Designing a nanobody against polypeptide deformylase

The target is polypeptide deformylase from the Terrabacteria group: MQRTIVTDTSFLSRPSDPADPADPLDAAIAQDLKETLAAHREECVGMAANMIGEPKRVIAFVDEGLGSAITVMFNPQITAADGEYDACEGCLSLHGERHTPRFRRIEVDYTTRKGRARHATFTDWTAQIIQHEIDHCNGVLI

The starting nanobody, numbered sequentially along its chain, is: QVQLQESGGGLVQAGGSLRLSCAASGSNGANNRMGWYRQAPGKQREFVAISQGGQQIQAGSVKGRFTISRDNAKNTVYLQMNSLEPEDTAVYYCNVFIAGENYWGQGTQVTVSA

This is the structural model for those sequences.
Amino acid sequence: MQRTIVTDTSFLSRPSDPADPADPLDAAIAQDLKETLAAHREECVGMAANMIGEPKRVIAFVDEGLGSAITVMFNPQITAADGEYDACEGCLSLHGERHTPRFRRIEVDYTTRKGRARHATFTDWTAQIIQHEIDHCNGVLI
Amino acid sequence: QVQLQESGGGLVQAGGSLRLSCAASGSNGANNRMGWYRQAPGKQREFVAISQGGQQIQAGSVKGRFTISRDNAKNTVYLQMNSLEPEDTAVYYCNVFIAGENYWGQGTQVTVSA
């Protein structure tokens, strides 16, 4: 189900809780997040679950390396990073753009919707999107 | 205004350990980015580690040897440096990134002898 985009900065500033893809409620959150991102595809390349009112560590993003499929990650954690640069980013939940340091290369641990543990390397634009959505999971307003 | 005070640097033999600390004063949130950078003579300042929103990230070159940690009650970030090598010799700088602005400490010297 497509959800309303949250703009309450007090809510968005709260760190999100771990999520479990085997929990039917968390699986439903992940599905709604995917559908909400798909509905905003023309202006948005990634979302965290708190943007749809669910303070859970689930992110979704458009993975252009996979033919623009939407990838979902549970409990994503960056474990290594290299190649720092200054980025300028916006968000559907916030007005304007903000500058923030980003890394060109990241290593990420996460769980898939099927419950499989993964460790993967992401670079460039995809890495920037993932970093942005993890910031939301951590209550960072970006 | 954020002010940063580093401590814990010094001289150590290769294979040894040091723990750096950085206390921040002024307004600072638990979700702000705090971290460590280093600069060796004749080199550009390079990323070492950051802590942000409960996430701890190390540069690939120090992963497995250095660990960043944070005490939000004291507004203090730590860098535990193990298995030190002569190539780790540098001035280590504490950094805080808040609201689009970087704040830097004055640096603490770490020297690793063979």
């Amino acid at each position: 189900m497509q959800r309303t985009i949250v703009t309450d900065t007090s809510f968005l500033s709260r760190p999100s809780d771990p999520a479990d893809p085997a929990d039917p409620l968390d699986a439903a959150i992940a599905q709604d997040l995917k559908e909400t991102l798909a509905a905003h595809r023309e202006e948005c390349v990634g979302m965290a679950a708190n943007m749809i009112g669910e303070p859970k560590r689930v992110i979704a993003f458009v993975d252009e390396g996979l033919g623009s499929a939407i990838t979902v990650m549970f409990n994503p954690q960056i474990t290594a990073a290299d190649g720092e640069y200054d980025a300028c980013e916006g968000c559907l939940s916030l007005h304007g753009e903000r500058h923030t340091p980003r890394f060109r290369r990241i290593e990420v641990d996460y769980t898939t919707r099927k419950g499989r543990a993964r460790h993967a390397t992401f670079t460039d634009w995809t890495a920037q999107i993932i970093q942005h959505e993890i910031d939301h999971c951590n209550g960072v307003l970006i | 205004q954020v002010q940063l005070q580093e401590s814990g640097g010094g001289l150590v033999q290769a294979g040894g350990s040091l723990r750096l600390s950085c206390a921040a004063s002024g307004s600072n949130g638990a979700n702000n980015r705090m971290g460590w950078y280093r600069q060796a003579p004749g080199k550009q300042r390079e990323f070492v580690a950051i802590s942000q929103g409960g996430q701890q990230i190390q540069a690939g070159s120090v992963k497995g040897r250095f660990t960043i940690s944070r005490d939000n009650a004291k507004n203090t970030v730590y860098l535990q440096m193990n298995s030190l090598e002569p190539e780790d010799t540098a001035v280590y700088y504490c950094n805080v990134f808040i609201a689009g602005e970087n704040y830097w400490g004055q640096g603490t010297q770490v020297t690793v002898s063979a």

Every structure and binding outcome here is a computer prediction, not a measurement.

After Ile57Glu in CDR2, how well does this nanobody bind? Probably far less well than the starting design, which is our reference until a mutant beats it. The isoleucine rests against the target's Ile78, Ala80 and Ala81, and with glutamate no reliable complex can be modelled. The likely problem is a charge forced against nonpolar side chains, where it gives up water and finds no partner.

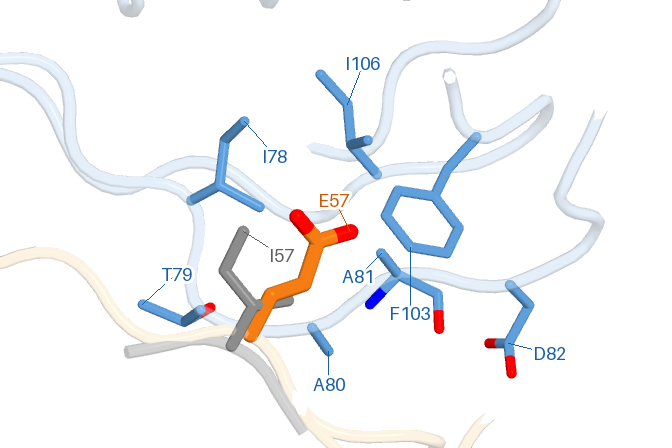
Ile57Glu laid onto the earlier design's pose near target Ile78, Ala80 and Ala81, with the old side chain gray, the new one orange and target residues blue. Dashes in these pictures mark polar contacts in a single prediction; the text goes by what most predictions agree on, which may be fewer bonds.

What happens to binding when the nanobody carries Asn102Arg in CDR3? It probably improves. The asparagine has no lasting contact with the target, whereas arginine reaches the target's Glu84 and Asp86, forms salt bridges with both, and lies against its Pro101. A long, positive side chain seems well suited to this acidic patch, even though the binder's Gln55 and Lys63 each give up a contact. This mutant becomes the reference.

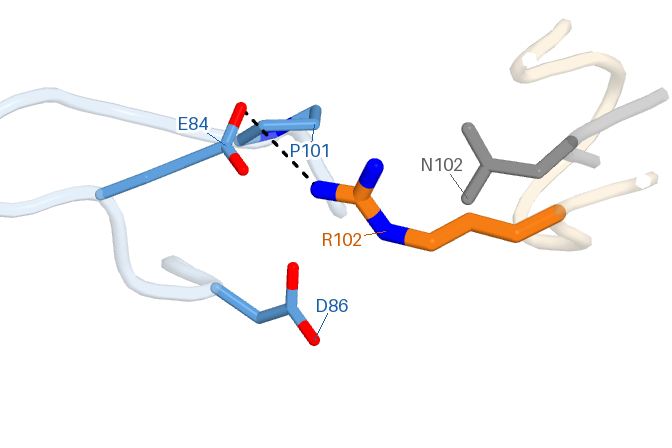
Asn102Arg with target Glu84, Asp86 and Pro101.

Following Gly53Asp in CDR2, how does the binder compare with the reference? It is predicted to bind worse. Glycine only grazes the target's Asn138, and aspartate presses against it, so more contact need not mean a better design. Perhaps the loop needs glycine's flexibility, or the charge is unwelcome, but the contacts do not settle it. Gly53 stays.

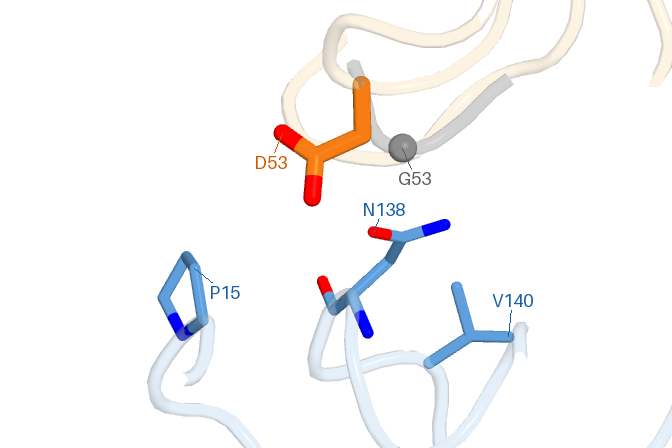
Gly53Asp with target Pro15, Asn138 and Val140.

Is it true that Arg102Met in the binder would leave binding unaffected? No, binding is expected to drop. Methionine still touches the target's Pro101 but cannot form the salt bridges to Glu84 and Asp86, and the binder's Arg33 and Phe97 lose contacts too. Since methionine is also long and flexible, the charge appears to be what makes arginine useful, and we keep it.

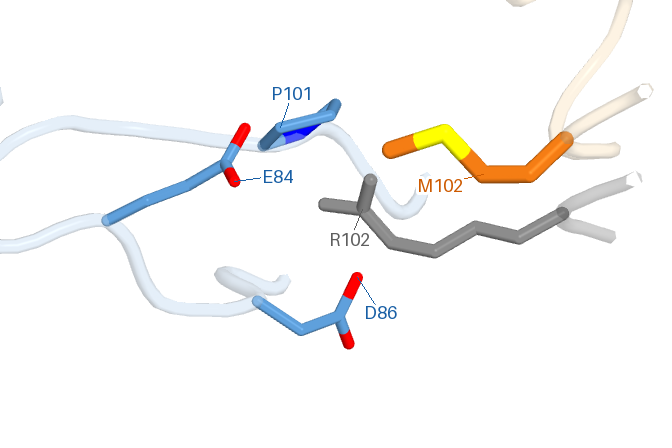
Arg102Met with target Glu84, Asp86 and Pro101.

After Phe97Tyr in CDR3, how well does the nanobody bind? Probably better than before. Phenylalanine lies against the target's His99, Thr100 and Pro101, and tyrosine holds on to Thr100 and Pro101. Both rings offer a flat face that suits proline, but the added hydroxyl makes no evident hydrogen bond, so the contacts leave the gain unexplained. Tyr97 joins the reference.

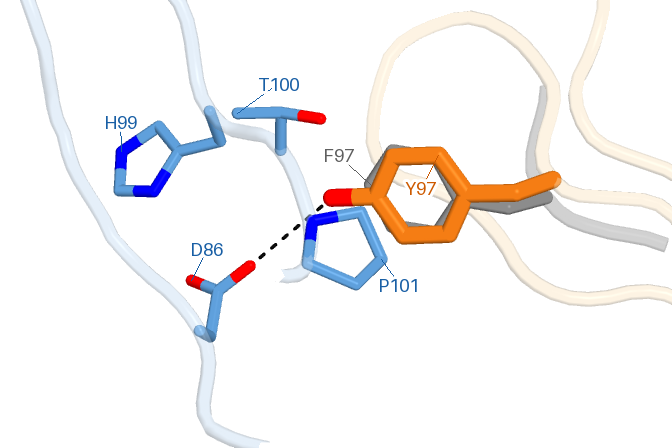
Phe97Tyr with target His99, Thr100 and Pro101.

What happens when the binder carries Gln58Lys in CDR2? Binding probably improves. Either residue makes the same backbone-to-backbone hydrogen bond with the target's Ala81, and lysine adds no salt bridge. The neighboring binder residue, Ile57, now meets the target's Phe103, so the benefit may come indirectly, from how this stretch of chain sits. We carry Lys58 forward.

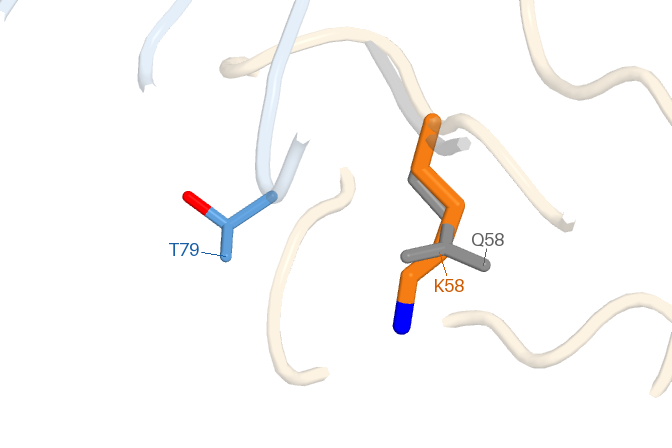
Gln58Lys with target Thr79.

Following Gln52Tyr and Gln56Asn in CDR2, together with Tyr97Trp in CDR3, how does this mutant compare with the reference? It is predicted to bind better. Where Gln52 touches only the target's Val140, tyrosine lies against both Val140 and Asp135 and hydrogen-bonds to the aspartate. Position 56 merely brushes the target's Ile78 before and after, and Trp97 covers the same His99 to Pro101 stretch as the residue it replaces.

The binder's Arg33, in CDR1, also changes partners. It leaves the target's Glu84 and Phe103 for a salt bridge with Asp135 and a hydrogen bond with Thr100, although this brings it near the like charge of the target's own Arg102. Because the swaps arrive together, none can take the credit alone, and all three enter the reference.

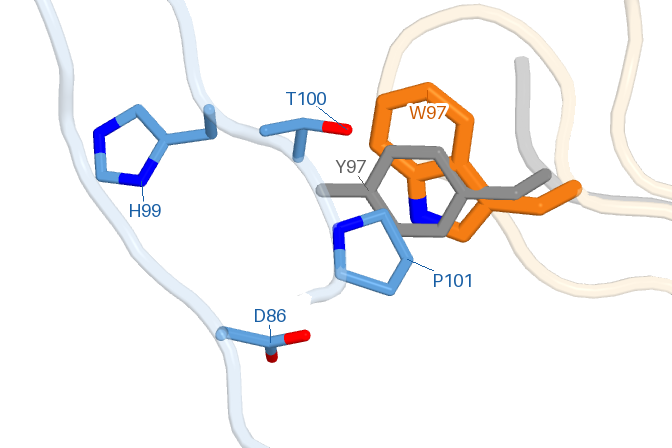
Tyr97Trp with target His99, Thr100 and Pro101.

Is it true that Lys58Ile would leave binding unaffected? Yes, the prediction is essentially unchanged. The backbone hydrogen bond to the target's Ala81 survives, and the binder's Ile57 picks up a contact with that same alanine. Lysine's charge therefore seems dispensable, but with nothing gained the reference keeps Lys58.

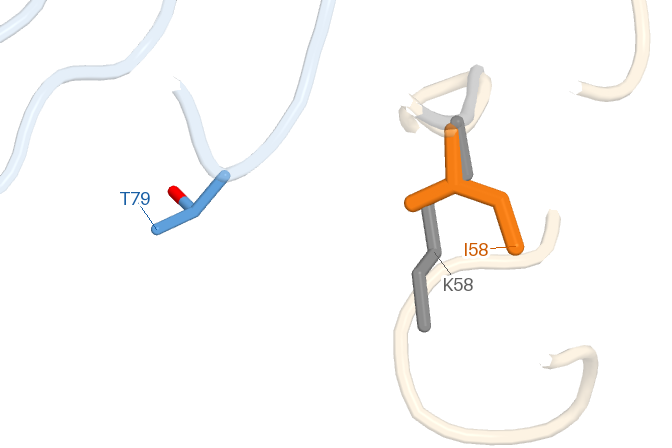
Lys58Ile with target Thr79.

After Tyr52Val, how well does the nanobody bind? Probably far less well than before. Tyrosine spans the target's Asp135 and Val140, while the short valine no longer reaches Asp135 and only skims Asn138 and Val140. Losing both the ring and its hydrogen bond plausibly leaves a gap, and a regained bond from the binder's Gln55 to the target's Ile78 backbone does not make up for it.

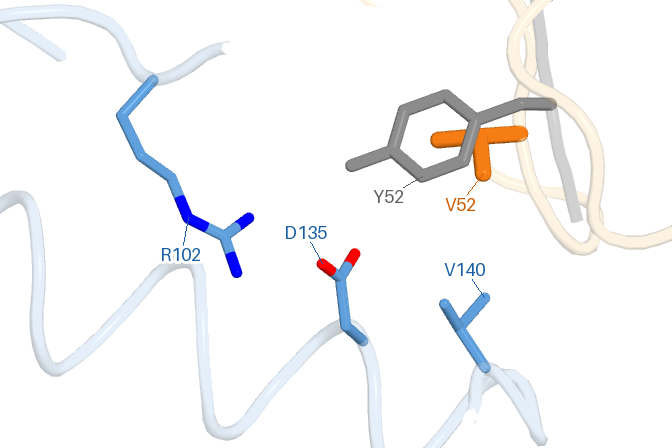
Tyr52Val with target Arg102, Asp135 and Val140.

What happens when the binder carries Lys58Val? Binding probably stays level. Once again the backbone bond to the target's Ala81 holds, and small extra contacts from the binder's Ile57 and Lys63 bring no clear benefit. Lysine, isoleucine and valine perform alike, as we might expect of a position that binds through its backbone, though that does not explain why glutamine fares worse. The reference is unchanged.

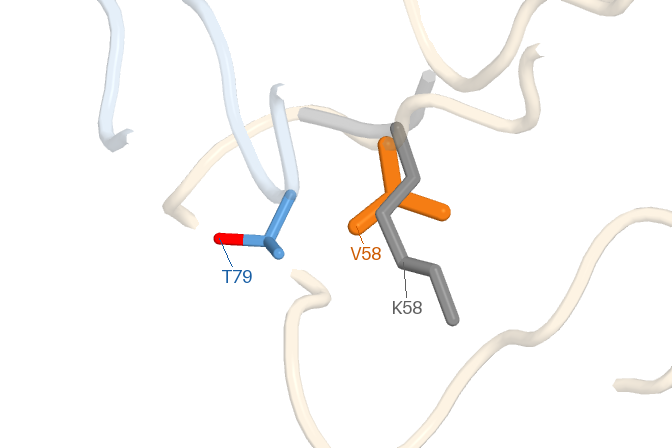
Lys58Val with target Thr79.

Following Tyr52His, how does the binder compare with the reference? It is predicted to bind far worse. Histidine keeps a hydrogen bond to the target's Asp135 and still touches Val140, but its smaller ring no longer lies snugly against the aspartate. The binder's Arg33 also loses its links to the target's Thr100 and Asp135. A hydrogen bond alone is apparently not enough, and tyrosine's size may help hold the surrounding contacts in place.

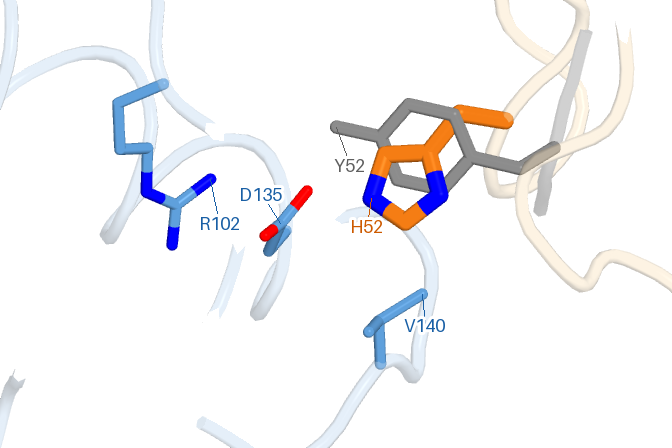
Tyr52His with target Arg102, Asp135 and Val140.

Is it true that Arg33Val would leave binding unaffected? No, binding is expected to drop. Valine retains the contact with the target's Pro101 but gives up the salt bridge to Asp135 and the hydrogen bonds to Thr100 and the Pro101 backbone. It does remove the positive charge beside the target's Arg102, yet the polar links seem to be worth more than that relief. Arg33 stays.

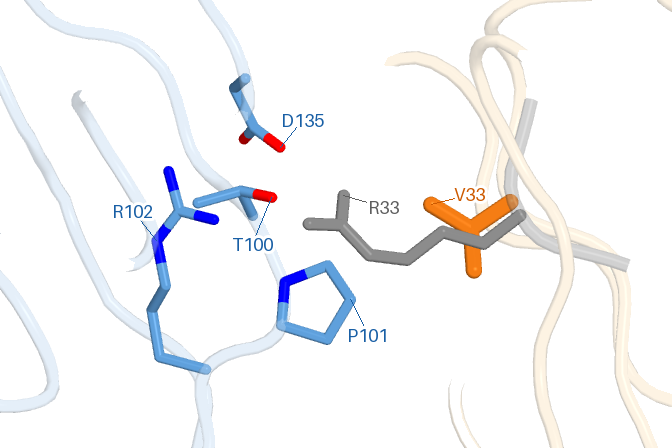
Arg33Val with target Thr100, Pro101, Arg102 and Asp135.

After Asn31Lys in CDR1, how well does the nanobody bind? Probably about as well as before. Asparagine touches the target's Val140, and lysine keeps that contact, leans on Gly139 and hydrogen-bonds to the backbones of Ser13 and Gly139. These additions may be offset by the cost of fixing a flexible side chain and displacing water. The reference keeps Asn31.

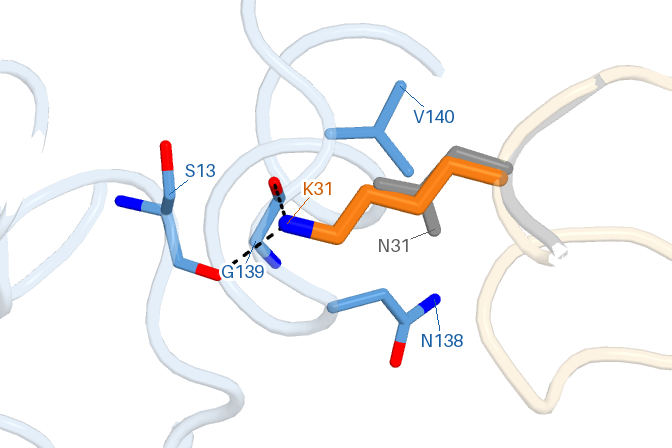
Asn31Lys with target Ser13, Gly139 and Val140.

What happens when the binder carries Gln55Pro in CDR2? Binding probably deteriorates sharply, and the mutant has no trustworthy modelled pose. The glutamine sits only loosely beside the target's Ile78, Ile134, Asp135 and Asn138, so lost side-chain contacts are an unlikely explanation. Proline restricts the backbone and removes its amide hydrogen, which could distort the loop that carries the binder's Tyr52 and Ile57.

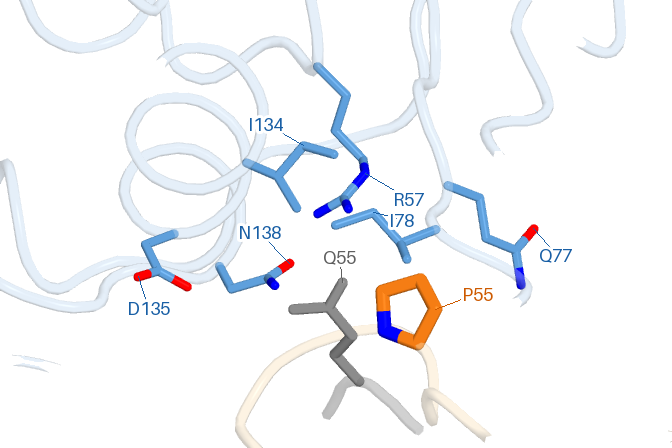
Gln55Pro with target Ile78, Ile134, Asp135 and Asn138.

Following Arg33Met, Tyr52Ser and Arg102Ala together, how does the binder compare with the reference? It is predicted to bind far worse, with no dependable placement on the target. The swaps remove the side chains through which the binder's Arg33 and Tyr52 hold the target's Asp135, and the one through which its Arg102 holds Glu84. We cannot divide the blame, though the result agrees with the single swaps at each position.

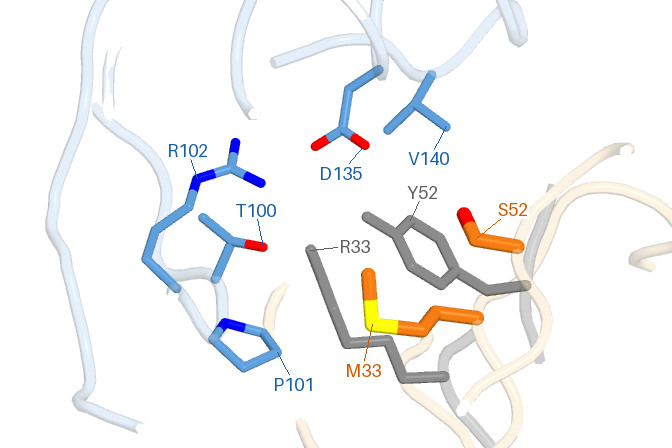
Arg33Met and Tyr52Ser with target Thr100, Pro101, Arg102, Asp135 and Val140.

Is it true that Tyr52Leu would leave binding unaffected? No, binding is expected to drop steeply. Leucine maintains contact with the target's Val140 but offers nothing to Asp135, and the binder's Arg33 loses its hydrogen bonds to the target's Thr100 and Pro101. Taken with valine and histidine, this suggests that the site needs a large ring and a polar tip together.

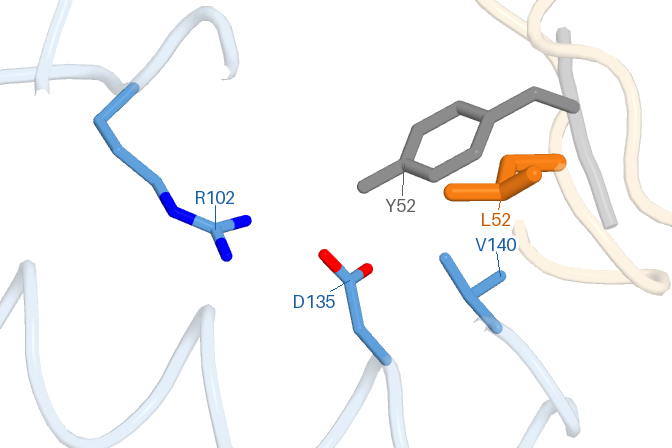
Tyr52Leu with target Arg102, Asp135 and Val140.

After Ile50Leu, Gly53Lys and Ile57Val, all in CDR2, how well does the nanobody bind? Probably far less well than before. Leu50 still meets the target's Phe103, Lys53 now presses on Val140, and Val57 keeps Ile78 while trading Phe103 for Ala81. Meanwhile the binder's unchanged Tyr52 loses its hold on the target's Asp135. Crowding from the adjacent lysine would fit the earlier aspartate result, but this mutant cannot single out a cause.

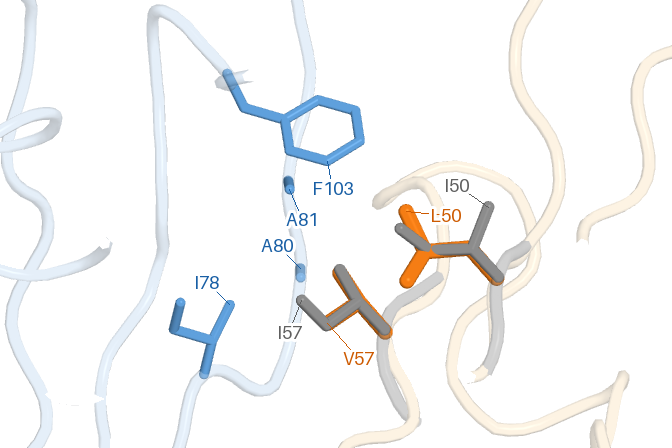
Ile57Val and Ile50Leu with target Ile78, Ala80, Ala81 and Phe103.

The best design overall is therefore the current reference, carrying Gln52Tyr, Gln56Asn, Gln58Lys, Phe97Trp and Asn102Arg. Its modelled interface is confident, and it is predicted to bind far better than the starting nanobody.

Its sequence is: QVQLQESGGGLVQAGGSLRLSCAASGSNGANNRMGWYRQAPGKQREFVAISYGGQNIKAGSVKGRFTISRDNAKNTVYLQMNSLEPEDTAVYYCNVWIAGERYWGQGTQVTVSA

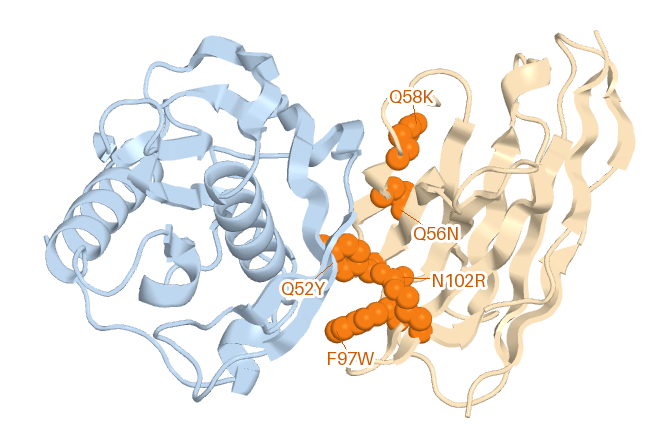
The final complex, with the target pale blue, the binder pale orange and the side chains that differ from the start as orange spheres.

So what does this target want from a binder? The predictions favor tyrosine at binder position 52, spanning the target's Asp135 and Val140, and arginines at binder positions 33 and 102, paired with the target's Asp135 and Glu84 respectively. They favor an aromatic ring at 97 over the target's His99 to Pro101, and a nonpolar side chain at 57 against its Ile78 and Phe103. In the model, the binder's Phe47 and Ile50 also cover Phe103, while its Tyr37, Gly60 and Lys63 make polar contacts with the target's Glu84, Asp82 and Glu107, although none of these is tested alone.

Binder position 58 works through its backbone and accepts lysine, isoleucine or valine, and 31 accepts asparagine or lysine. The predictions argue against glutamate at 57, proline at 55, a charged side chain in place of Gly53, nonpolar replacements for either arginine, and anything smaller than tyrosine at 52.